# Fitting a minibinder to a DUF3221 domain-containing protein

The surface this binder covers is a short helix and its neighboring strands and loops, where exposed hydrophobic side chains lie among charged ones. It belongs to a DUF3221 domain-containing protein from Chloroflexota, and the sequence shown may be just one domain. Every structure and binding outcome here is computed, not measured.

Target sequence: MNNFKIRFFSNFFFITTLLVMYSSFACYSENATKEMKQVSGYVVDVESLSLKQLKSFELIDQNDSKFIFIVQGDLGKFSPSHMREHMLLGESVIVIYRIENGINIVESVNDLD

Starting binder, 63 residues: MSLEELRRRFAQAAAGDPGMQRWAERQLERYEAETTEPELERLAFRLRRPRRWRRAYRRSQQA

The two are predicted to dock like this:
């Protein structure tokens, strides 16, 4: 009889300890939120790494401010040739980006109708 | 339309502007390296109008 009560308390303590550890992990995860910025304008230079991978591009907004964007990932339909096509045709784009150590890192690009 | 015809058109349109001529040749060279042959033929048709390239060149020089 007494052994069952001791086991029961041990199980509750273990479950309670796991819940506390889980809550700590959840709080830690919330600190990873990133701030995104947006700009639109005309592409004025394109650099590529391959047929499918952009390296960087430059954009001028409506205030004639120049932005240099670094690409780290896949931008879907915005391959180097597609981006150069936008530049040569004078087609505006919208860029969603973040700033890391003073560098503009691209998150996404979209057409501006 | 062929890429060679496109080059000929832009050489004529950029006559008297060596900066634009060099810039346009560079864009065509980079585009060749960035595309496949069927895409090059489609692009040459879309890009056949020198006025759009002149505007793009001017934007590239403003910065």
């Amino acid at each position: 009889m007494n052994n069952f009560k001791i086991r029961f308390f041990s199980n509750f303590f273990f479950i309670t300890t796991l819940l506390v550890m889980y809550s700590s992990f959840a709080c830690y995860s919330e600190n990873a939120t990133k701030e995104m910025k947006q700009v639109s304008g005309y592409v004025v230079d394109v650099e590529s790494l391959s047929l499918k991978q952009l390296k960087s591009f430059e954009l001028i907004d409506q205030n004639d401010s120049k932005f240099i964007f670094i690409v780290q990932g896949d931008l879907g339909k915005f391959s180097p040739s597609h981006m150069r096509e936008h530049m040569l045709l004078g087609e505006s784009v919208i860029v969603i980006y973040r700033i890391e150590n003073g560098i503009n890192i691209v998150e996404s690009v979209n057409d501006l109708d | 339309m062929s890429l060679e015809e496109l080059r000929r058109r832009f050489a004529q349109a950029a006559a008297g502007d060596p900066g634009m001529q060099r810039w346009a040749e560079r864009q065509l060279e980079r585009y060749e390296a960035e595309t496949t042959e069927p895409e090059l033929e489609r692009l040459a048709f879309r890009l056949r109008r020198p006025r759009r390239w002149r505007r793009a060149y001017r934007r590239s020089q403003q910065a």

The target's helix presents P80, S81, R84, E85, M87, L88 and L89, while its strands supply Y42, V44, D45, E47, S48, I60 and D64. Swaps are always made in the binder, and each design is built from, and compared with, the best design so far.

## Design 1

Q: What do R52->K, R59->S and A63->R do?

A: Predicted affinity falls sharply, and the starting binder stays. In binder helix 4, position 52 leaves target L89 and only grazes G90, while position 59 trades target Y42 for V44. The tail's new arginine pairs with target D45 but sits near the like-charged K66. Lost packing and repulsion may both contribute.

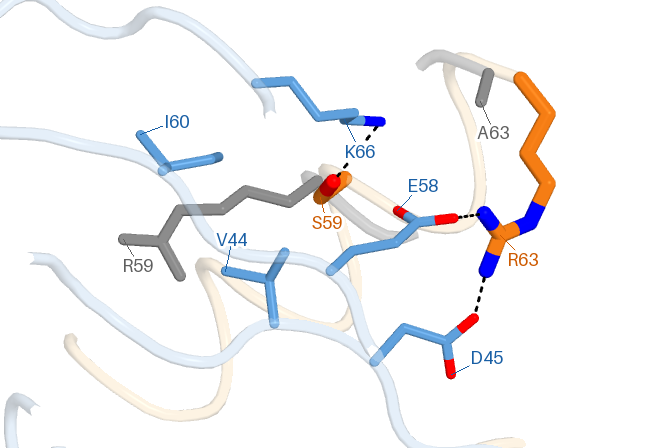
R59->S and A63->R near target V44, D45, I60 and K66, with the old binder laid onto the new pose, old side chains gray, new ones orange and target residues blue. The close-ups each come from a single predicted structure, whose polar contacts are dashed; only those that persist from model to model count as bonds in the text.

## Design 2

Q: How does the binder respond to Y31->F and A63->Q?

A: Computed binding goes up, and both swaps are carried forward. In binder helix 2, F31 keeps tyrosine's contacts with target S81 and R84 and adds L88, a natural partner for a nonpolar ring. Binder position 63 lets go of target I60 and K66. Neither swap is tested alone, so the credit cannot be divided.

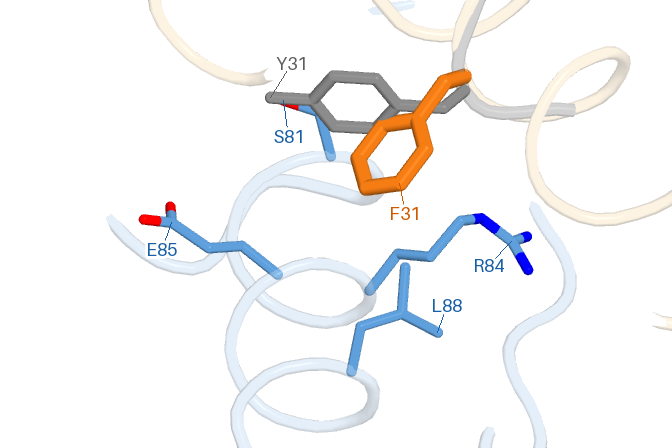
Y31->F beside target S81, R84, E85 and L88.

## Design 3

Q: What follows from E34->R, L47->M, A56->Q and S60->E?

A: Predicted affinity drops steeply, and the model cannot place the binder reliably. In design 2, binder E34 in helix 2 hydrogen-bonds to target S48 and forms a salt bridge with R84. Arginine would put positive charge against positive charge. A polar glutamine at 56 may also be a poor neighbor for target L88.

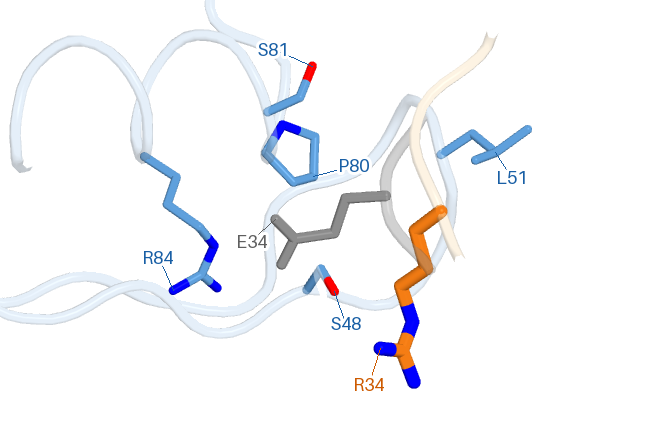
E34->R laid onto the earlier pose, near target S48, P80, S81 and R84.

## Design 4

Q: What about L47->A, W53->F, A56->V and Q62->R?

A: Predicted affinity rises, making this the best design so far. In binder helix 4, V56 moves from target L88 to Y42 and V44, while F53 stays against L88. The tail's R62 gains a salt bridge with target D64. Binder A47 gives up most of leucine's contact, but binder F10 now reaches target L88. Better hydrophobic fit and the new charge pair plausibly outweigh the losses.

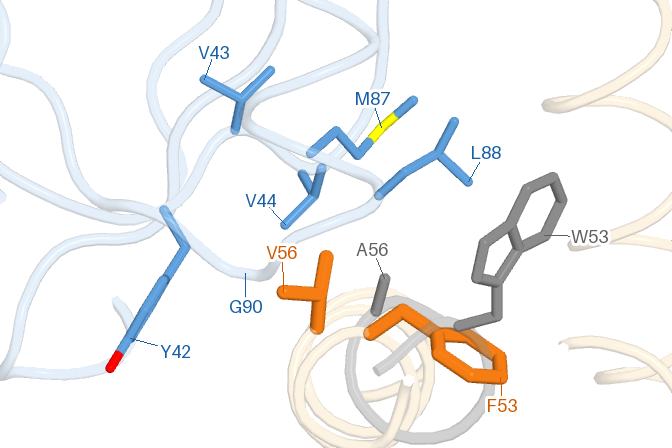
A56->V and W53->F with target Y42, V44, M87 and L88.

## Design 5

Q: Where do R42->F, L43->E and R52->Y lead?

A: Computed binding goes far down, with no dependable docking. In design 4, binder helix 3 pairs R42 with target E85 and rests L43 on target L89. The swaps remove that pair and put an acid beside the leucine. Tyrosine also lacks the charge with which binder R52 meets target D113.

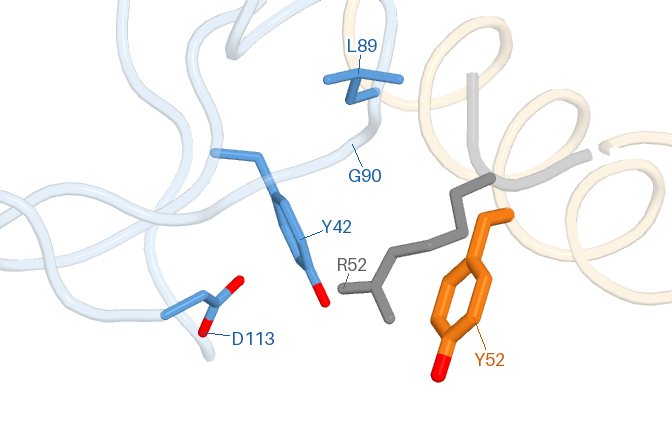
R52->Y laid onto the earlier pose, near target L89, G90 and D113.

## Design 6

Q: What happens with F10->H, E34->V and L43->T?

A: The predicted loss of affinity is large, and the binder's placement is uncertain. F10, in binder helix 1, and binder L43 had covered target L88 and L89, and both become more polar. Valine at 34 can offer no charge to target R84 and no side-chain hydrogen bond to S48. Any of these could be costly.

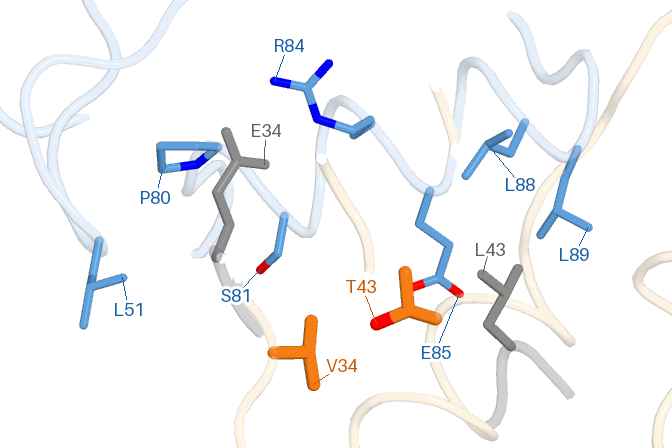
E34->V and L43->T laid onto the earlier pose, near target S81, R84, E85 and L89.

## Design 7

Q: How do E34->L, L43->D, R52->G and R59->V fare?

A: Predicted affinity falls a long way, and no trustworthy complex emerges. The old side chains at binder positions 34, 52 and 59 formed salt bridges with target R84, D113 and D64, respectively, which their replacements cannot make. Aspartate at 43 probably suits the greasy target L89 poorly too.

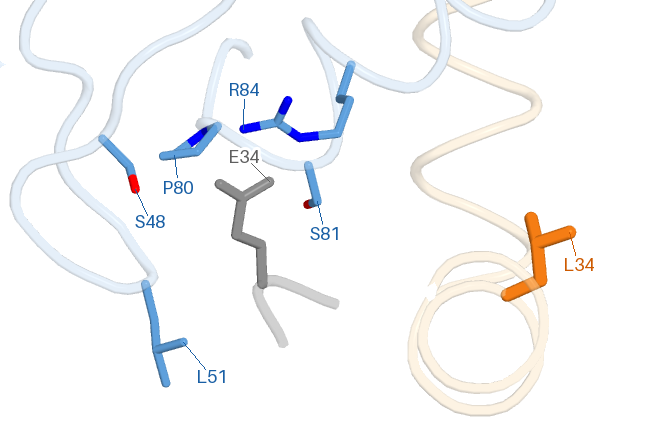
E34->L laid onto the earlier pose, near target S48, P80, S81 and R84.

## Design 8

Q: What comes of T35->S, P38->E and R59->K?

A: Computed binding goes up, and this becomes the best design so far. Binder K59 retains arginine's contacts with target Y42 and I60 and its salt bridge to D64, but loses a hydrogen bond to the D61 backbone. Binder position 35 still just brushes target S81, and position 38, in helix 3, has no lasting contact before or after. These contacts do not explain the gain.

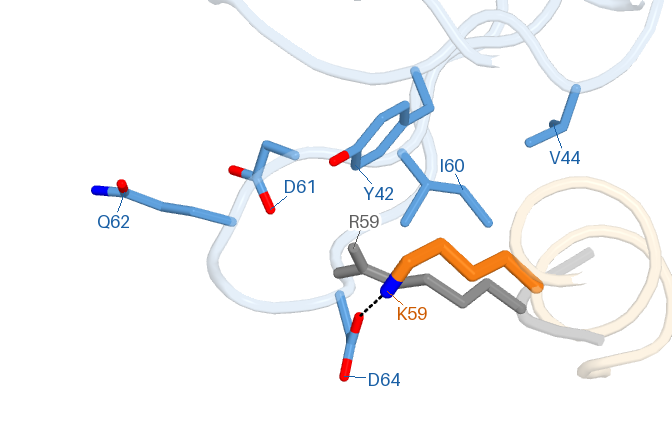
R59->K among target Y42, I60, D61 and D64.

## Design 9

Q: What is the effect of R30->M, F31->Y, L43->I and R62->K?

A: Predicted affinity falls markedly. Methionine at 30, in binder helix 2, removes a like-charge encounter with target R84 but also a salt bridge with E47. Binder position 43 shifts from target L89 to E85, a poorer partner for a nonpolar side chain. These losses seem to outweigh binder Y31's new hydrogen bond to target E85 and binder K62's pairing with target D64.

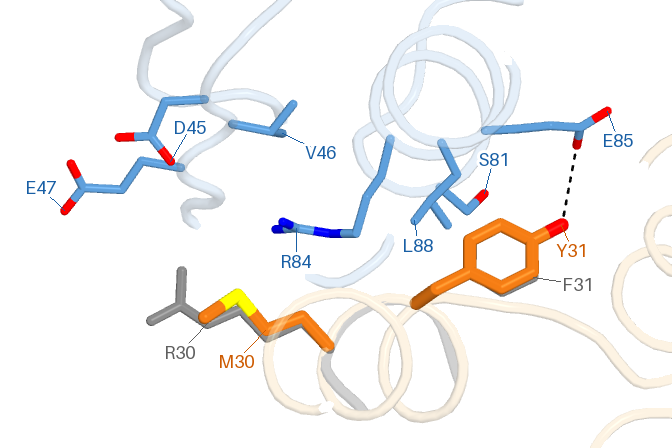
F31->Y and R30->M near target E47, S81, R84, E85 and L88.

## Design 10

Q: What changes with Q27->H, E34->N and F53->L?

A: Computed binding goes down heavily. Binder N34 keeps the hydrogen bond to target S48 but loses the salt bridge with R84 and the contacts with P80 and S81. In the same helix, binder H27 gives up glutamine's hydrogen bond to target R84 and its contact with L88. Binder L53 still meets target L88, so the weakened hold on R84 is a likelier cause.

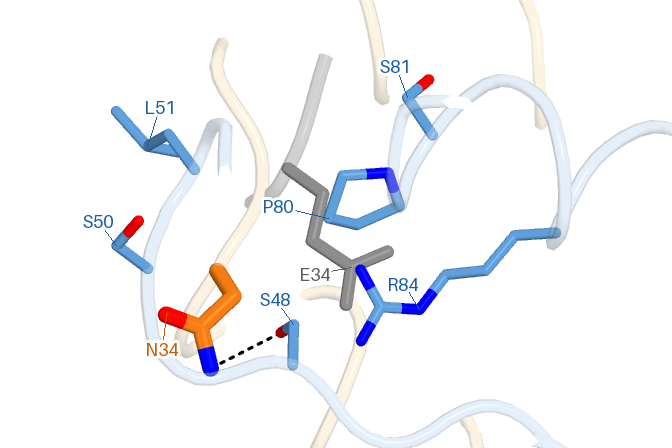
E34->N beside target S48, P80, S81 and R84.

## Design 11

Q: How does the pair E34->M and A47->V perform?

A: Predicted affinity plunges, and the model finds no convincing arrangement. Methionine is long and flexible like glutamate, but has no charge to offer target R84. Binder A47, in a loop, only skimmed target L89, which makes position 34 the stronger suspect, though valine's added bulk could matter.

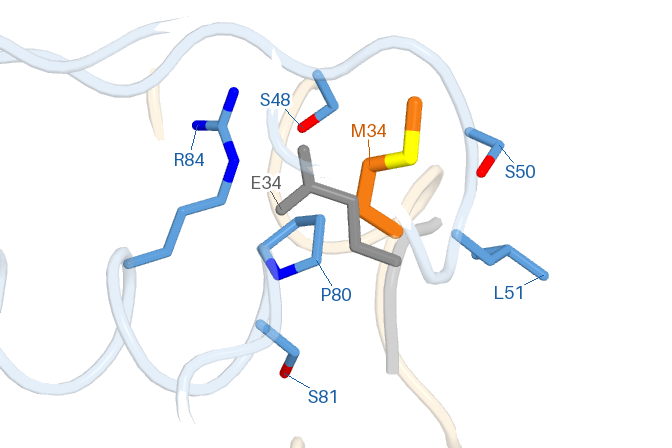
E34->M laid onto the earlier pose, near target S48, P80, S81 and R84.

## Design 12

Q: What results from F31->Q, L43->I, R52->Y and S60->R?

A: There is a large fall in predicted affinity. Binder Q31 adds hydrogen bonds to target S81 and the E85 backbone, but offers L88 no aromatic ring. Binder position 43 again leaves target L89 for E85, and binder Y52 loses arginine's hydrogen bond to the target G90 backbone. Position 60 meets target V44 either way. The new polar contacts apparently cannot make up for the losses.

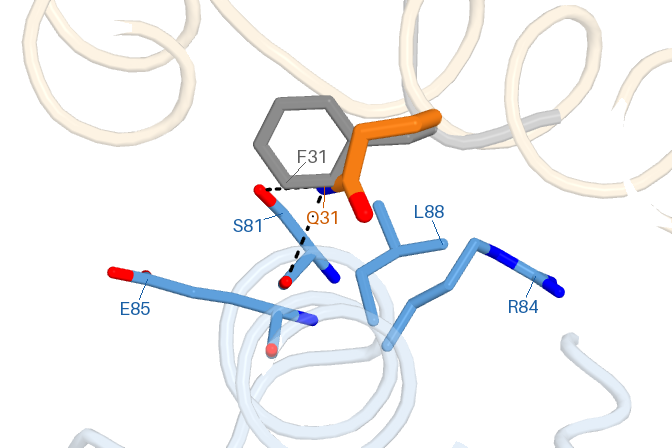
F31->Q against target S81, R84, E85 and L88.

## Design 13

Q: What do E39->S and R52->D bring?

A: Computed binding goes down substantially. In binder helix 3, the shorter S39 loses glutamate's hydrogen bond to target S81. Binder D52 cannot donate a hydrogen bond to the target G90 backbone, and it brings negative charge to an acidic region. Binder L28 and F31 also lose touch with target L88, suggesting that the disturbance spreads.

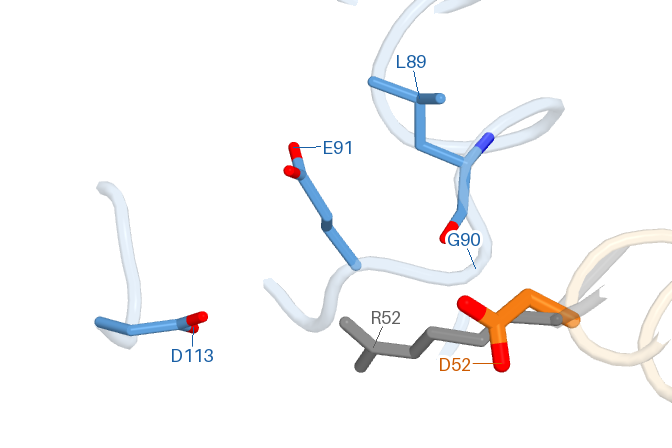
R52->D near target L89, G90, E91 and D113.

## Design 14

Q: How do F31->Y and K59->L compare with the best design so far?

A: Predicted affinity holds about level, and design 8 stays. Binder Y31 keeps phenylalanine's contacts and adds a hydrogen bond to target E85. Binder L59 still lies against target Y42 and I60, without the salt bridge to D64. Either both swaps are tolerated or their effects cancel.

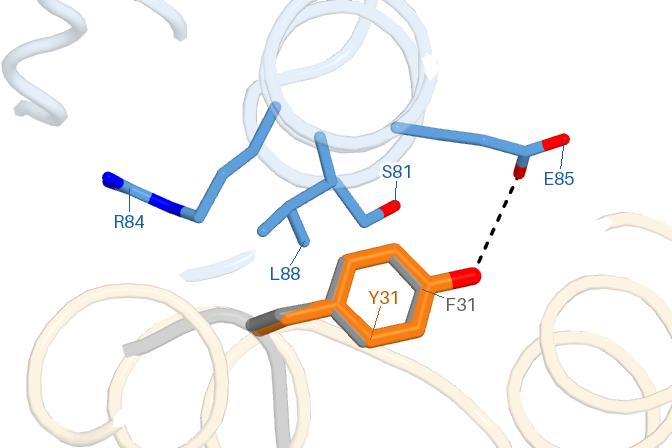
F31->Y alongside target S81, R84, E85 and L88.

## Design 15

Q: What happens after R46->Y, R55->L and K59->Y?

A: Predicted affinity falls steeply. In binder helix 3, position 46 keeps its contact with target L89 but forfeits salt bridges to E85 and E91. Binder position 55 loses its hydrogen bond to target Y42. Binder Y59 also leaves that tyrosine and trades its salt bridge with target D64 for a hydrogen bond. Removing so much positive charge from beside the target's acids probably hurts.

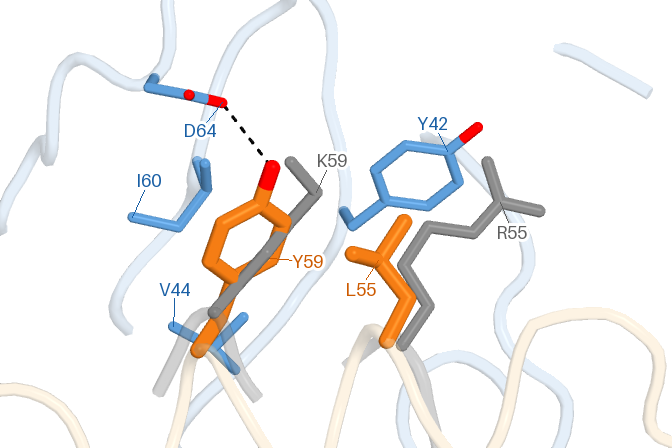
K59->Y and R55->L near target Y42, V44, I60 and D64.

## Design 16

Q: What is the outcome of E39->D, A47->Q, S60->A and R62->L?

A: Computed binding goes down by a wide margin. Binder D39 and A60 preserve contacts with target S81 and V44, respectively, and binder L62 adds target I60 to its contact with D64. Binder Q47 makes no stable contact. The clearer losses lie elsewhere, as binder Q27, L43 and R52 stop nestling against target L88, L89 and G90, respectively. Which swap causes this is unclear.

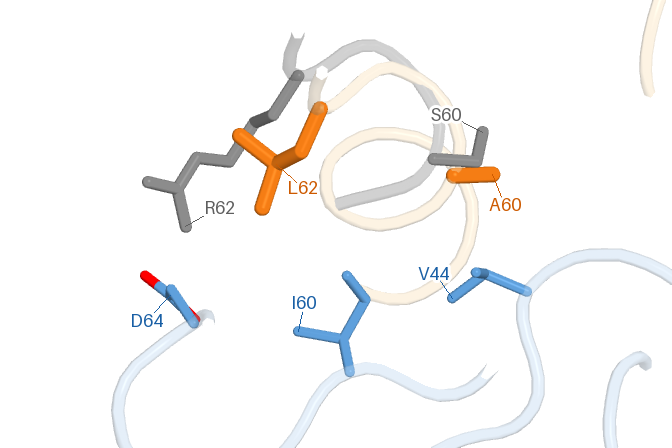
R62->L and S60->A beside target V44, I60 and D64.

## Design 17

Q: What do R46->L, R52->H and V56->I produce?

A: Predicted affinity falls greatly, leaving the binder's position unresolved. Leucine cannot replace binder R46's salt bridges to target E85 and E91, and histidine may be too short to reach the target G90 backbone as binder R52 did. Isoleucine at 56 adds bulk where valine already met target Y42 and V44.

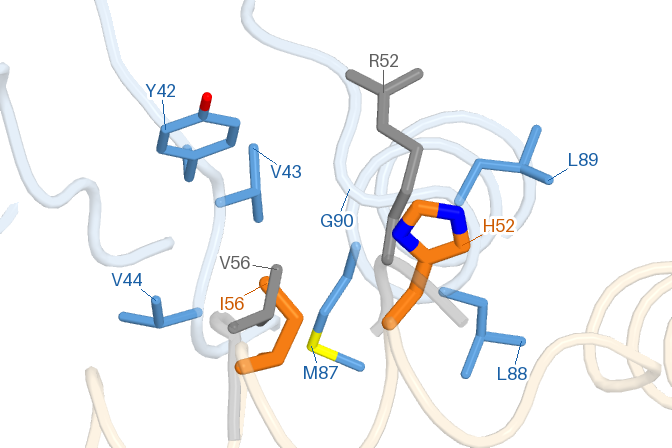
V56->I and R52->H laid onto the earlier pose, near target Y42, V44, L89 and G90.

## The resulting binder

Design 8 is the best overall, with a confidently modelled interface and predicted affinity far above the start. It carries Y31->F, T35->S, P38->E, L47->A, W53->F, A56->V, R59->K, Q62->R and A63->Q.

Final sequence: MSLEELRRRFAQAAAGDPGMQRWAERQLERFEAESTEEELERLAFRARRPRRFRRVYRKSQRQ

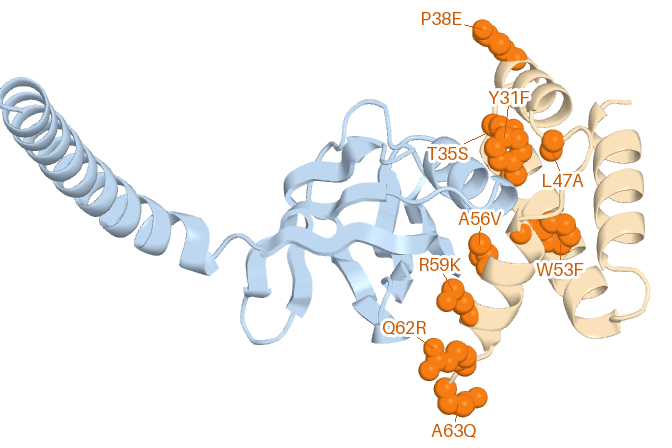
The whole final complex, with the target pale blue, the binder pale orange and side chains that differ from the start as orange spheres.

## What this target wants

Because every design combines swaps, preferences at single positions are inferences. The predictions favor a hydrophobic center, with binder F10, L28, F53 and an aromatic ring at 31 around target L88, and binder L43 against target L89. On the target's strands, they favor valine at binder position 56 against Y42 and V44, and lysine at 59, where leucine also appears tolerable.

Around that center, they favor matched polar partners. Binder E34 and Q27 hold target R84, binder R30 meets target E47, and binder R42 and R46 pair with target E85, with the latter also reaching E91. Binder R52 hydrogen-bonds to the target G90 backbone.

The predictions argue against replacing binder E34, L43, R46 or R52, since every design that does so loses heavily. They also discourage giving up hydrophobic cover or charge pairs on the target's helix merely to add hydrogen bonds.